Q: The target is a bacterial MIP18 family-like domain-containing protein, possibly just one domain of it: MTKQDILRVLDHILDPDLRDRSIVEMGFVREDDIEVKEEEIQVSYTVGGPLCPYSAAVGIIIRYTLHQKFKKRIRVRMKEGHYQQELVNQILGDEAQFNEFFEKIKSQNLLSACLRA

The starting binder is an antibody Fv: VH: EVQLVESGGDLVKPGGSLKLSCAASGFTFSEVSMSWVRQTPDKRLEWVATIRDDGISKYYPDTVKGRFTISRDNAKNTLYLQMSSLKSEDTAMYYCTRMSMFKDSDGEVKNYWGQGTSVTVSS VL: NIMMTQSPSSLAVSAGEKVTMNCKSSQSLYYEVEDENYLAWYQQKPGQSPKLLIYWDGTRASGVPDRFTGSGSGTDFTLTISSVQTEDLAVYYCHQSDYDGRSTFGGGTKLEIK

Predicted structure:
Amino acid sequence: MTKQDILRVLDHILDPDLRDRSIVEMGFVREDDIEVKEEEIQVSYTVGGPLCPYSAAVGIIIRYTLHQKFKKRIRVRMKEGHYQQELVNQILGDEAQFNEFFEKIKSQNLLSACLRA
Amino acid sequence: EVQLVESGGDLVKPGGSLKLSCAASGFTFSEVSMSWVRQTPDKRLEWVATIRDDGISKYYPDTVKGRFTISRDNAKNTLYLQMSSLKSEDTAMYYCTRMSMFKDSDGEVKNYWGQGTSVTVSS
Amino acid sequence: NIMMTQSPSSLAVSAGEKVTMNCKSSQSLYYEVEDENYLAWYQQKPGQSPKLLIYWDGTRASGVPDRFTGSGSGTDFTLTISSVQTEDLAVYYCHQSDYDGRSTFGGGTKLEIK
Repeated sequence: MTKQDILRVLDHILDPDLRDRSIVEMGFVREDDIEVKEEEIQVSYTVGGPLCPYSAAVGIIIRYTLHQKFKKRIRVRMKEGHYQQELVNQILGDEAQFNEFFEKIKSQNLLSACLRA
Repeated sequence: EVQLVESGGDLVKPGGSLKLSCAASGFTFSEVSMSWVRQTPDKRLEWVATIRDDGISKYYPDTVKGRFTISRDNAKNTLYLQMSSLKSEDTAMYYCTRMSMFKDSDGEVKNYWGQGTSVTVSS
Repeated sequence: NIMMTQSPSSLAVSAGEKVTMNCKSSQSLYYEVEDENYLAWYQQKPGQSPKLLIYWDGTRASGVPDRFTGSGSGTDFTLTISSVQTEDLAVYYCHQSDYDGRSTFGGGTKLEIK
């Protein structure tokens, strides 16, 4: 499994703002943002702007999508440039908060709307 | 060949301290989570600690939290368990283990256990 | 903390018989993002370290014979040995793990062969 294999999977995730471009096409995740370990994939990502309201949702969708495909542990962190970077990374690192936000993005149909077939 | 070799088990008095070591080989130790699991004389298995590959993310059950510290030296492929304020109920065989339920680069869930090192806490 | 309760504590059967043992968790072991029950079964033969038999409640680890089957959902899980062999003499433990690697074992079921 290569970083390119991971990028191909991530290319199915749409930018929540634009919804006609993937997060890979937008440059939110690049090859250098990915590390592949024995039982873990680590991904750093950014979003469209410092005030983007979908900042946590993108990280949650990345973890969901990669785990469904590879069954590895997925560690996702948002890069610098967002005003809530620290809060988002706290949510992504706490399983209870992660699951709460996952249910929210699912109930709002954001998960299905951002996954390209 | 995968090997996990525990050492440092001993007879200690209540309130004492002990440091266990586990030498790992045959897999990429620095990239995986590692755990300590103990087996008490009644054959119960009890998880004691987990440490992620970063050496920072550490987890403990309430029974040992504050008394035990898991650590790792990725350069030496060695896992440690520092035990303090030992009690008679800490008497057990201590196993070093790789036991996560995530697939590795081979697409397999890997599970490795050492032979254990014996700790006896007695007056 | 998730409690794991196994039953029975011990049983004895003749070779070739079917055996079922049970494990109940105090809360659901299903993780929706991962879409898996994070439940495992371990076998510990006399004088040996534990060996993983089943993970994700129903997936056999590499090299585990087809006679071992795991099943269940949520909080109630079973391990079945369809035709017990003499080498199956062991204590069987259920085990749960979360995403962080916090885990709990059941108290074990000792299987004896008559």

Where do they meet?

A: The heavy chain covers two charged target loops, Lys37 to Glu39 and Lys71 to Lys72, plus the strand at Arg73. The light chain reaches Lys71 and the helices bearing Arg63, Tyr64, Glu95, Phe98 and Phe102. Binder residues are marked H: or L: and numbered sequentially along each chain; target residues have no prefix. Every structure and binding verdict here comes from modelling, not measurement.

Q: Take L:Tyr99Trp in CDR-L3. The tyrosine lies against Arg63, Arg73 and Glu95 and hydrogen-bonds to Arg73 and the Ile74 backbone. How does it compare with the start, our initial incumbent?

A: Predicted binding is weaker. Tryptophan keeps the packing but loses the Ile74 bond, probably for want of the hydroxyl. A salt bridge from H:Asp54 to Arg75 also disappears.

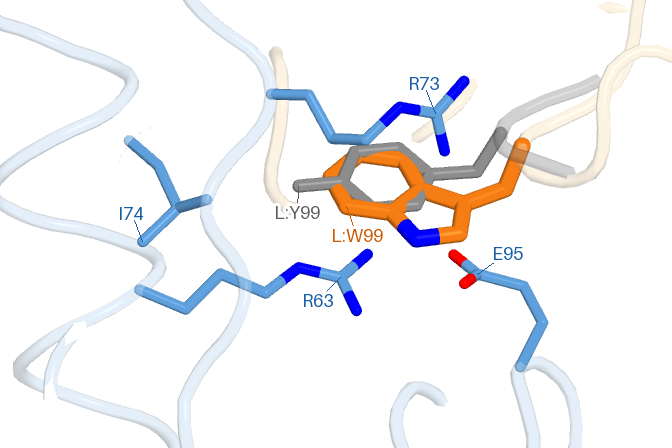
L:Tyr99Trp beside Arg63, Arg73, Ile74 and Glu95, with the old side chain gray, the new one orange and target residues blue. Here and below, any dashes link polar atoms that lie close in one sampled model; some don't hold up in repeat predictions, and the text doesn't count them.

Q: What about H:Glu31Leu? This CDR-H1 glutamate touches Lys37 and Glu38 and hydrogen-bonds to the Glu38 backbone, despite their like charges.

A: It is predicted to diminish binding sharply, and no reliable complex emerges. Leucine's side chain cannot hydrogen-bond, which may cost more than relieving the repulsion gains.

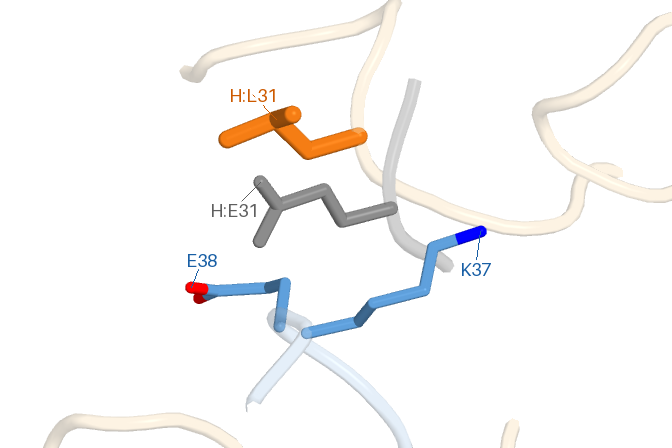
H:Glu31Leu with Lys37 and Glu38.

Q: And H:Ser105Ala/L:Tyr99Asp? The CDR-H3 serine bonds to Glu38 through both backbone and side chain, and the tyrosine sits by Arg63, Arg73, Ile74 and Glu95.

A: This mutant is a far poorer predicted binder, and its placement is uncertain. Two hydroxyls and a ring go at once, so neither mutation can be singled out.

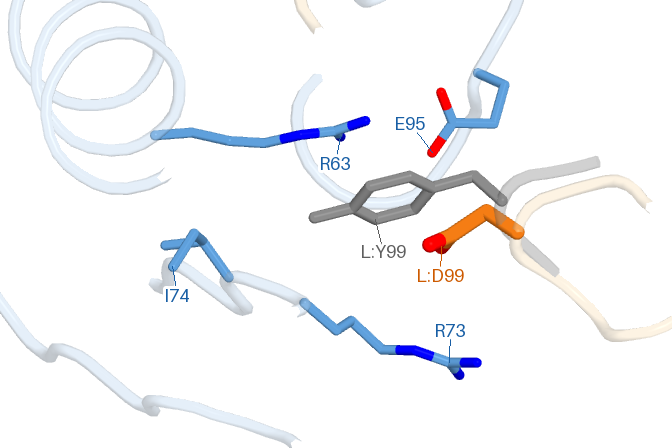
L:Tyr99Asp among Arg63, Arg73, Ile74 and Glu95.

Q: Suppose that serine on Glu38 changes alone, as H:Ser105Asn.

A: Predicted binding is stronger, making this the incumbent. Asparagine keeps the backbone bond to Glu38, rests against that residue, and adds hydrogen bonds to Lys72 and the Lys37 backbone. Its amide both donates and accepts, which likely lets it link the two target loops.

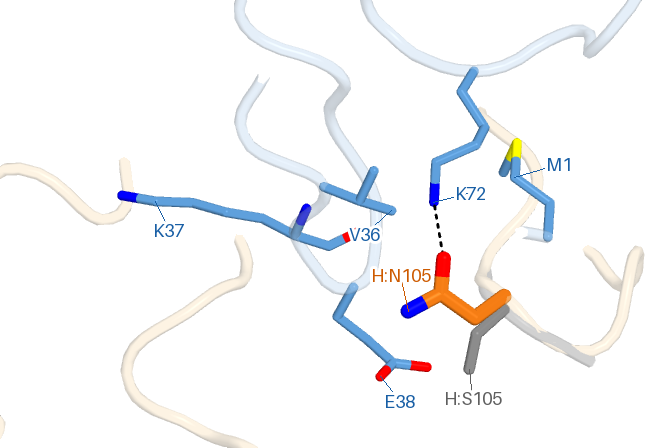
H:Ser105Asn near Lys37, Glu38 and Lys72.

Q: How about H:Asn105Ser/L:Val33Glu? It undoes that link and replaces a CDR-L1 valine nestled against Tyr64, Phe98 and Phe102, with its backbone bonded to Gln68.

A: The pair is predicted to diminish binding greatly. Serine contacts only Glu38. Glutamate gains a bond to Asn99 but leaves Tyr64 and Gln68 and approaches Glu103. A charge probably suits this aromatic patch badly, though the reversion may share the blame.

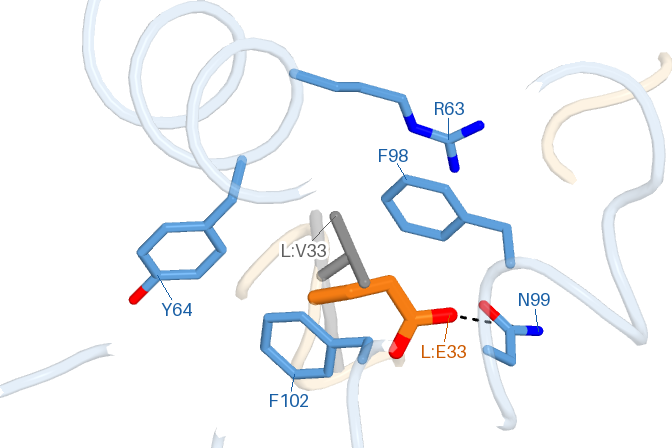
L:Val33Glu with Tyr64, Phe98, Asn99 and Phe102.

Q: H:Ser100, in CDR-H3, hydrogen-bonds to Glu39. What does H:Ser100Ala do?

A: Predicted binding is much weaker. Alanine hardly reaches Glu39, suggesting that the hydroxyl helps secure that carboxylate.

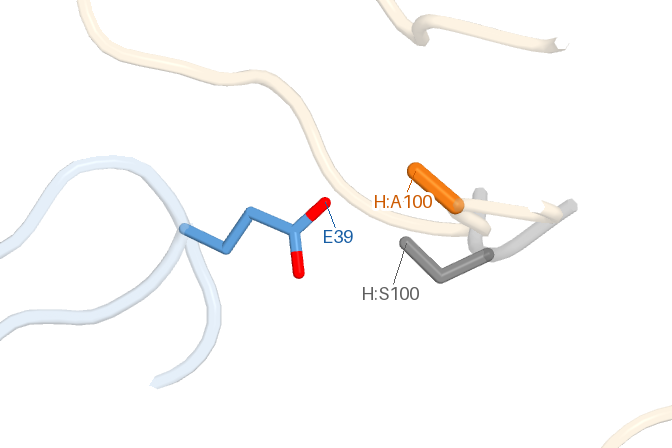
H:Ser100Ala beside Glu39.

Q: Consider H:Lys103Ala/L:Glu32Ser. The lysine lies against Lys71, their backbones bonded. The glutamate touches Phe102 and forms a salt bridge with Lys106, close to Glu103.

A: This is a better predicted binder and becomes the incumbent. Alanine preserves both Lys71 contacts, while serine swaps the glutamate's contacts for a hydrogen bond to Glu103. Each mutation removes a charge from near a like one, which may explain the gain. The H:Ser100 bond to Glu39 lapses, so that bond is not always required.

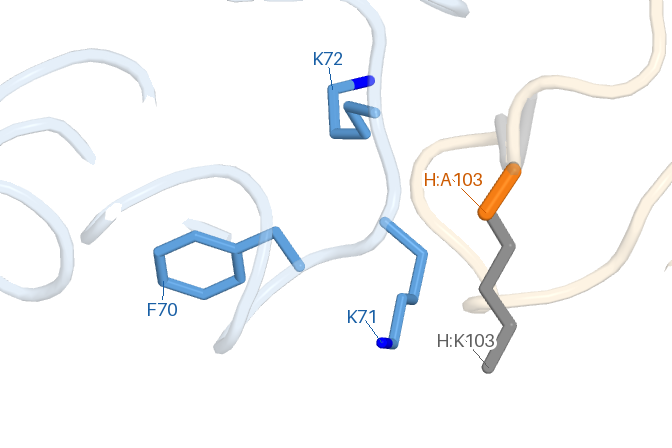
H:Lys103Ala with Phe70, Lys71 and Lys72.

Q: What of H:Ala103Lys/H:Asn105Lys, replacing the alanine on Lys71 and the asparagine between Glu38 and Lys72?

A: The result is a much poorer predicted binder. H:Lys103 loses the backbone bond to Lys71, and H:Lys105 touches Lys37 and Glu38 but makes no bond to Lys72. Two added positive charges plausibly sit badly among the target's lysines.

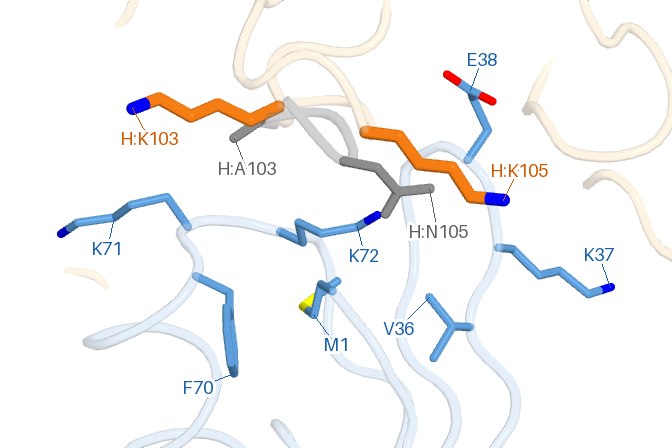
H:Ala103Lys/H:Asn105Lys near Lys37, Glu38, Lys71 and Lys72.

Q: Take H:Met101Pro/L:Tyr31Arg/L:Ser32Glu. The methionine and tyrosine have no lasting target contact, and the serine bonds to Glu103.

A: Together they are predicted to boost binding, and all three pass into the new incumbent. Arginine forms a salt bridge with Glu95, although Arg63 is close. Glutamate regains Phe102 and Lys106, and H:Ser100 bonds to Glu39 again. Proline makes no steady contact but might stiffen CDR-H3. The salt bridges probably help, though no mutation is isolated.

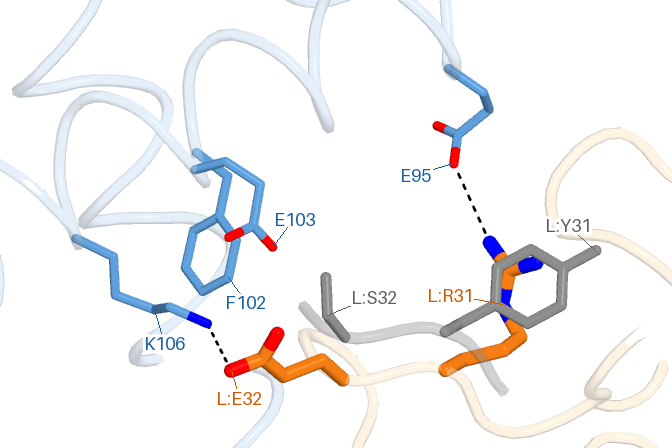
L:Tyr31Arg/L:Ser32Glu with Glu95, Phe102, Glu103 and Lys106.

Q: H:Phe102 in CDR-H3 rests on Lys72 and Arg73. What happens with H:Phe102Pro?

A: Predicted binding is far weaker. Proline holds no stable contact, the binder shifts, and CDR-H1 loses contacts with Glu38 and Glu39. The flat ring probably steadies the complex by lying along the two long basic side chains.

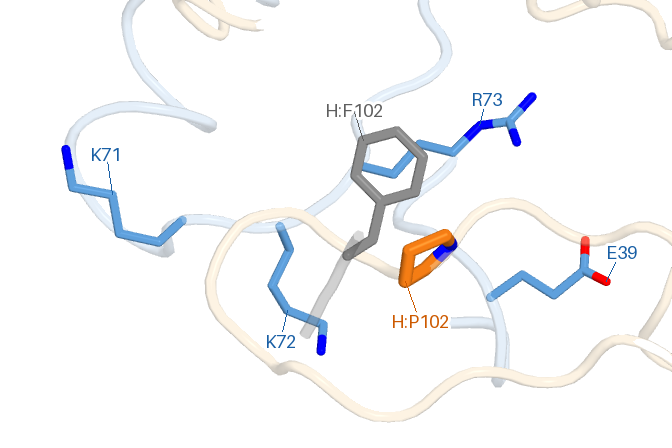
H:Phe102Pro with Glu39, Lys71, Lys72 and Arg73.

Q: And H:Glu31Gln/H:Phe102Met/L:Val33Ser? These residues meet Lys37 and Glu38, Lys72 and Arg73, and the aromatic patch, respectively.

A: The mutant is a poorer predicted binder. Glutamine keeps the bond to the Glu38 backbone, and methionine still covers Lys72 and Arg73. Serine bonds to Asn99 but gives up Tyr64, Phe98 and Gln68, the most visible loss and a possible cause.

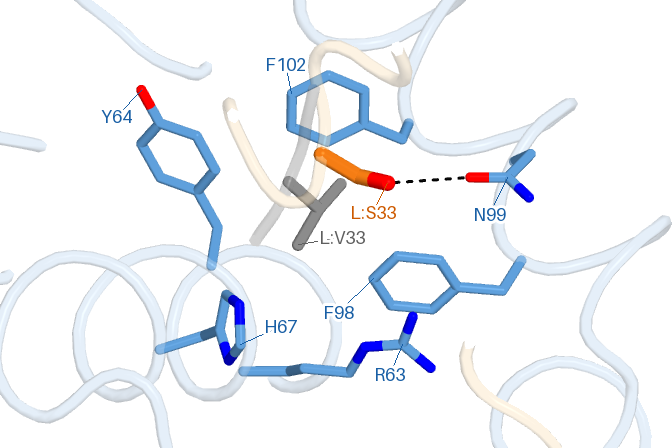
L:Val33Ser with Tyr64, Phe98, Asn99 and Phe102.

Q: What about H:Ser33Ala/H:Arg98Phe? Both residues hold Glu39, the serine through its backbone and the arginine by a salt bridge.

A: This is predicted to diminish binding severely, leaving no dependable structure. Alanine could still make a backbone bond, so suspicion falls on phenylalanine, which offers the carboxylate no polar partner.

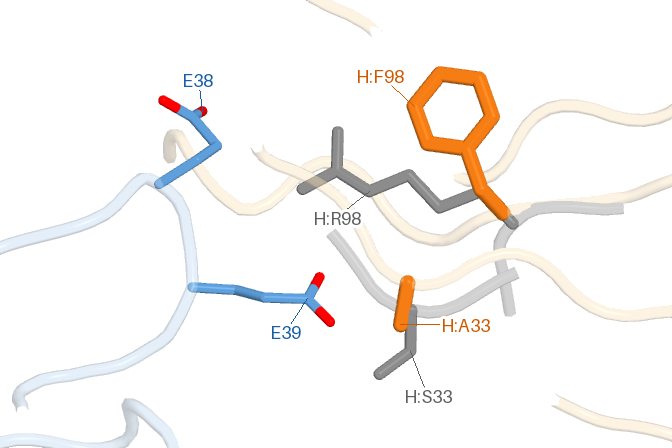
H:Ser33Ala/H:Arg98Phe laid onto the incumbent's pose, with Glu38 and Glu39.

Q: How does H:Glu31Pro/H:Phe102Gly fare, changing the glutamate at Lys37 and Glu38 and the ring on Lys72 and Arg73?

A: Predicted binding is much weaker, and the model cannot place the binder with confidence. Proline lacks a polar side chain and glycine offers little packing surface; either could be responsible.

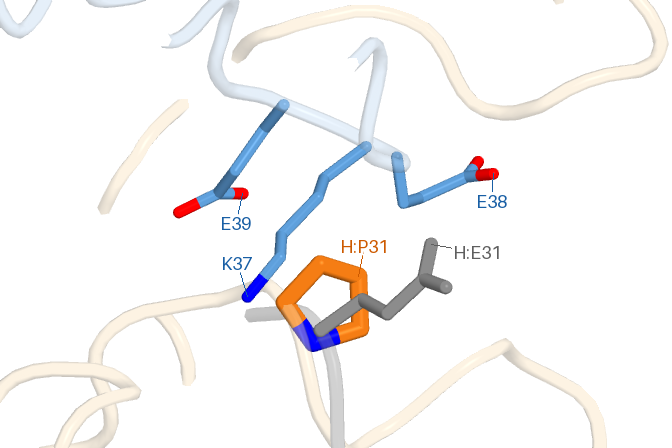
H:Glu31Pro laid onto the incumbent's pose, with Lys37, Glu38 and Glu39.

Q: Consider H:Asp54Gly/H:Arg98Trp/L:Glu36Asp. The CDR-H2 aspartate now has no steady contact, the arginine pairs with Glu39, and the glutamate lies against and pairs with Lys71.

A: It makes a poorer predicted binder. Glycine is also out of contact, and the shorter L:Asp36 keeps the salt bridge without the packing. Tryptophan touches Glu38 and hydrogen-bonds to Glu39, perhaps only a partial substitute for arginine's charge. H:Ser33 also lets go of Glu39.

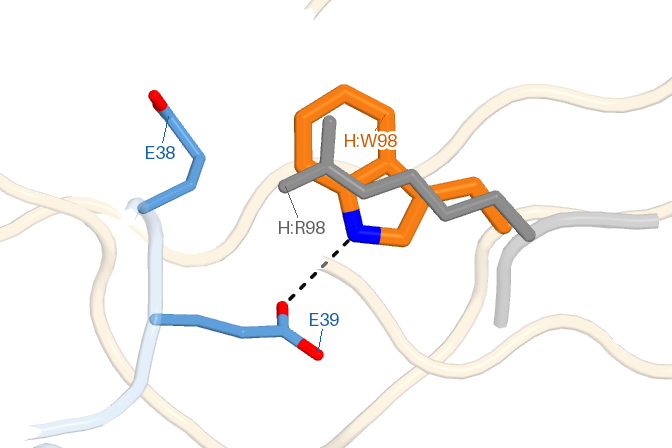
H:Arg98Trp beside Glu38 and Glu39.

Q: What does H:Phe102Asp do in place of the ring on Lys72 and Arg73?

A: Predicted binding is far weaker. Aspartate gains a salt bridge with Arg73 but leaves Lys72, and neighboring H:Ala103 loses Lys71. Complementary charge apparently cannot replace broad packing here.

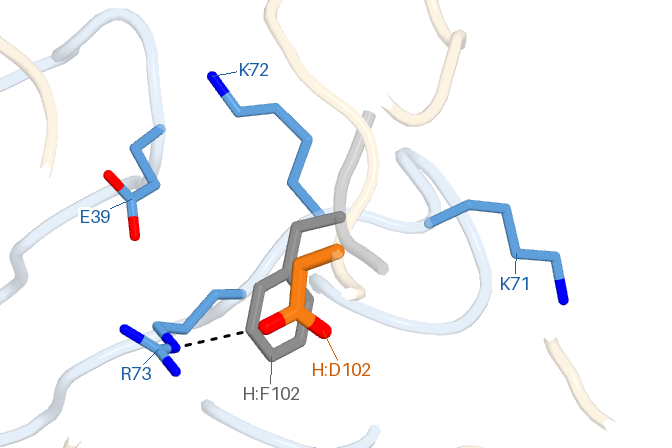
H:Phe102Asp with Glu39, Lys71, Lys72 and Arg73.

Q: And H:Phe102Leu/H:Asp104Tyr/L:Glu36Asp? The ring covers Lys72 and Arg73, the aspartate touches like-charged Glu38, and the glutamate pairs with Lys71.

A: These are predicted to diminish binding greatly, although each new residue keeps its partners. H:Val32 loses its contact with Glu38, and H:Asn105 its backbone bond there. Tyrosine's bulk may disturb the loop, but the contacts do not settle the cause.

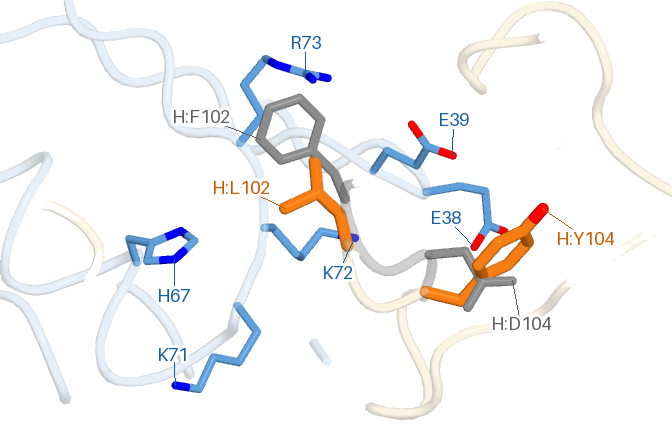
H:Phe102Leu/H:Asp104Tyr near Glu38, Lys72 and Arg73.

Q: Which design is best overall?

A: The incumbent carrying H:Met101Pro/H:Lys103Ala/H:Asn105 and L:Arg31, that is, the start with H:Met101Pro/H:Lys103Ala/H:Ser105Asn/L:Tyr31Arg. It is a far better predicted binder than the start, with a confidently modelled interface: VH: EVQLVESGGDLVKPGGSLKLSCAASGFTFSEVSMSWVRQTPDKRLEWVATIRDDGISKYYPDTVKGRFTISRDNAKNTLYLQMSSLKSEDTAMYYCTRMSPFADNDGEVKNYWGQGTSVTVSS VL: NIMMTQSPSSLAVSAGEKVTMNCKSSQSLYREVEDENYLAWYQQKPGQSPKLLIYWDGTRASGVPDRFTGSGSGTDFTLTISSVQTEDLAVYYCHQSDYDGRSTFGGGTKLEIK

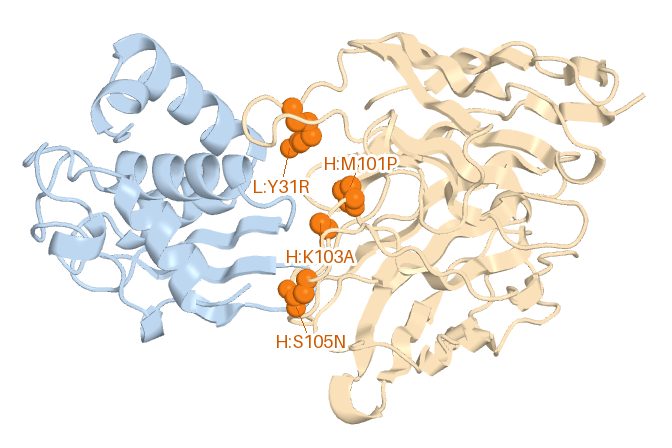
The whole final complex, with the target pale blue, the binder pale orange and side chains that differ from the start as orange spheres.

Q: What does this target want from a binder?

A: Around Lys37 to Glu39, the predictions favor polar partners: H:Glu31, H:Arg98, H:Ser100, and H:Asn105 reaching across to Lys72. Over Lys71 to Arg73, they favor the ring of H:Phe102, a small neutral H:Ala103 and acidic L:Glu36. On the light chain, they also favor L:Tyr99 with its hydroxyl, nonpolar L:Val33 on the aromatic patch, and L:Arg31 and L:Glu32 opposite Glu95 and Lys106. Several of these preferences rest only on combined mutations.

The predictions argue against replacing those polar partners with nonpolar groups, adding lysines beside the target's own, putting polar side chains on the aromatic patch, or trading the H:Phe102 ring for a salt bridge.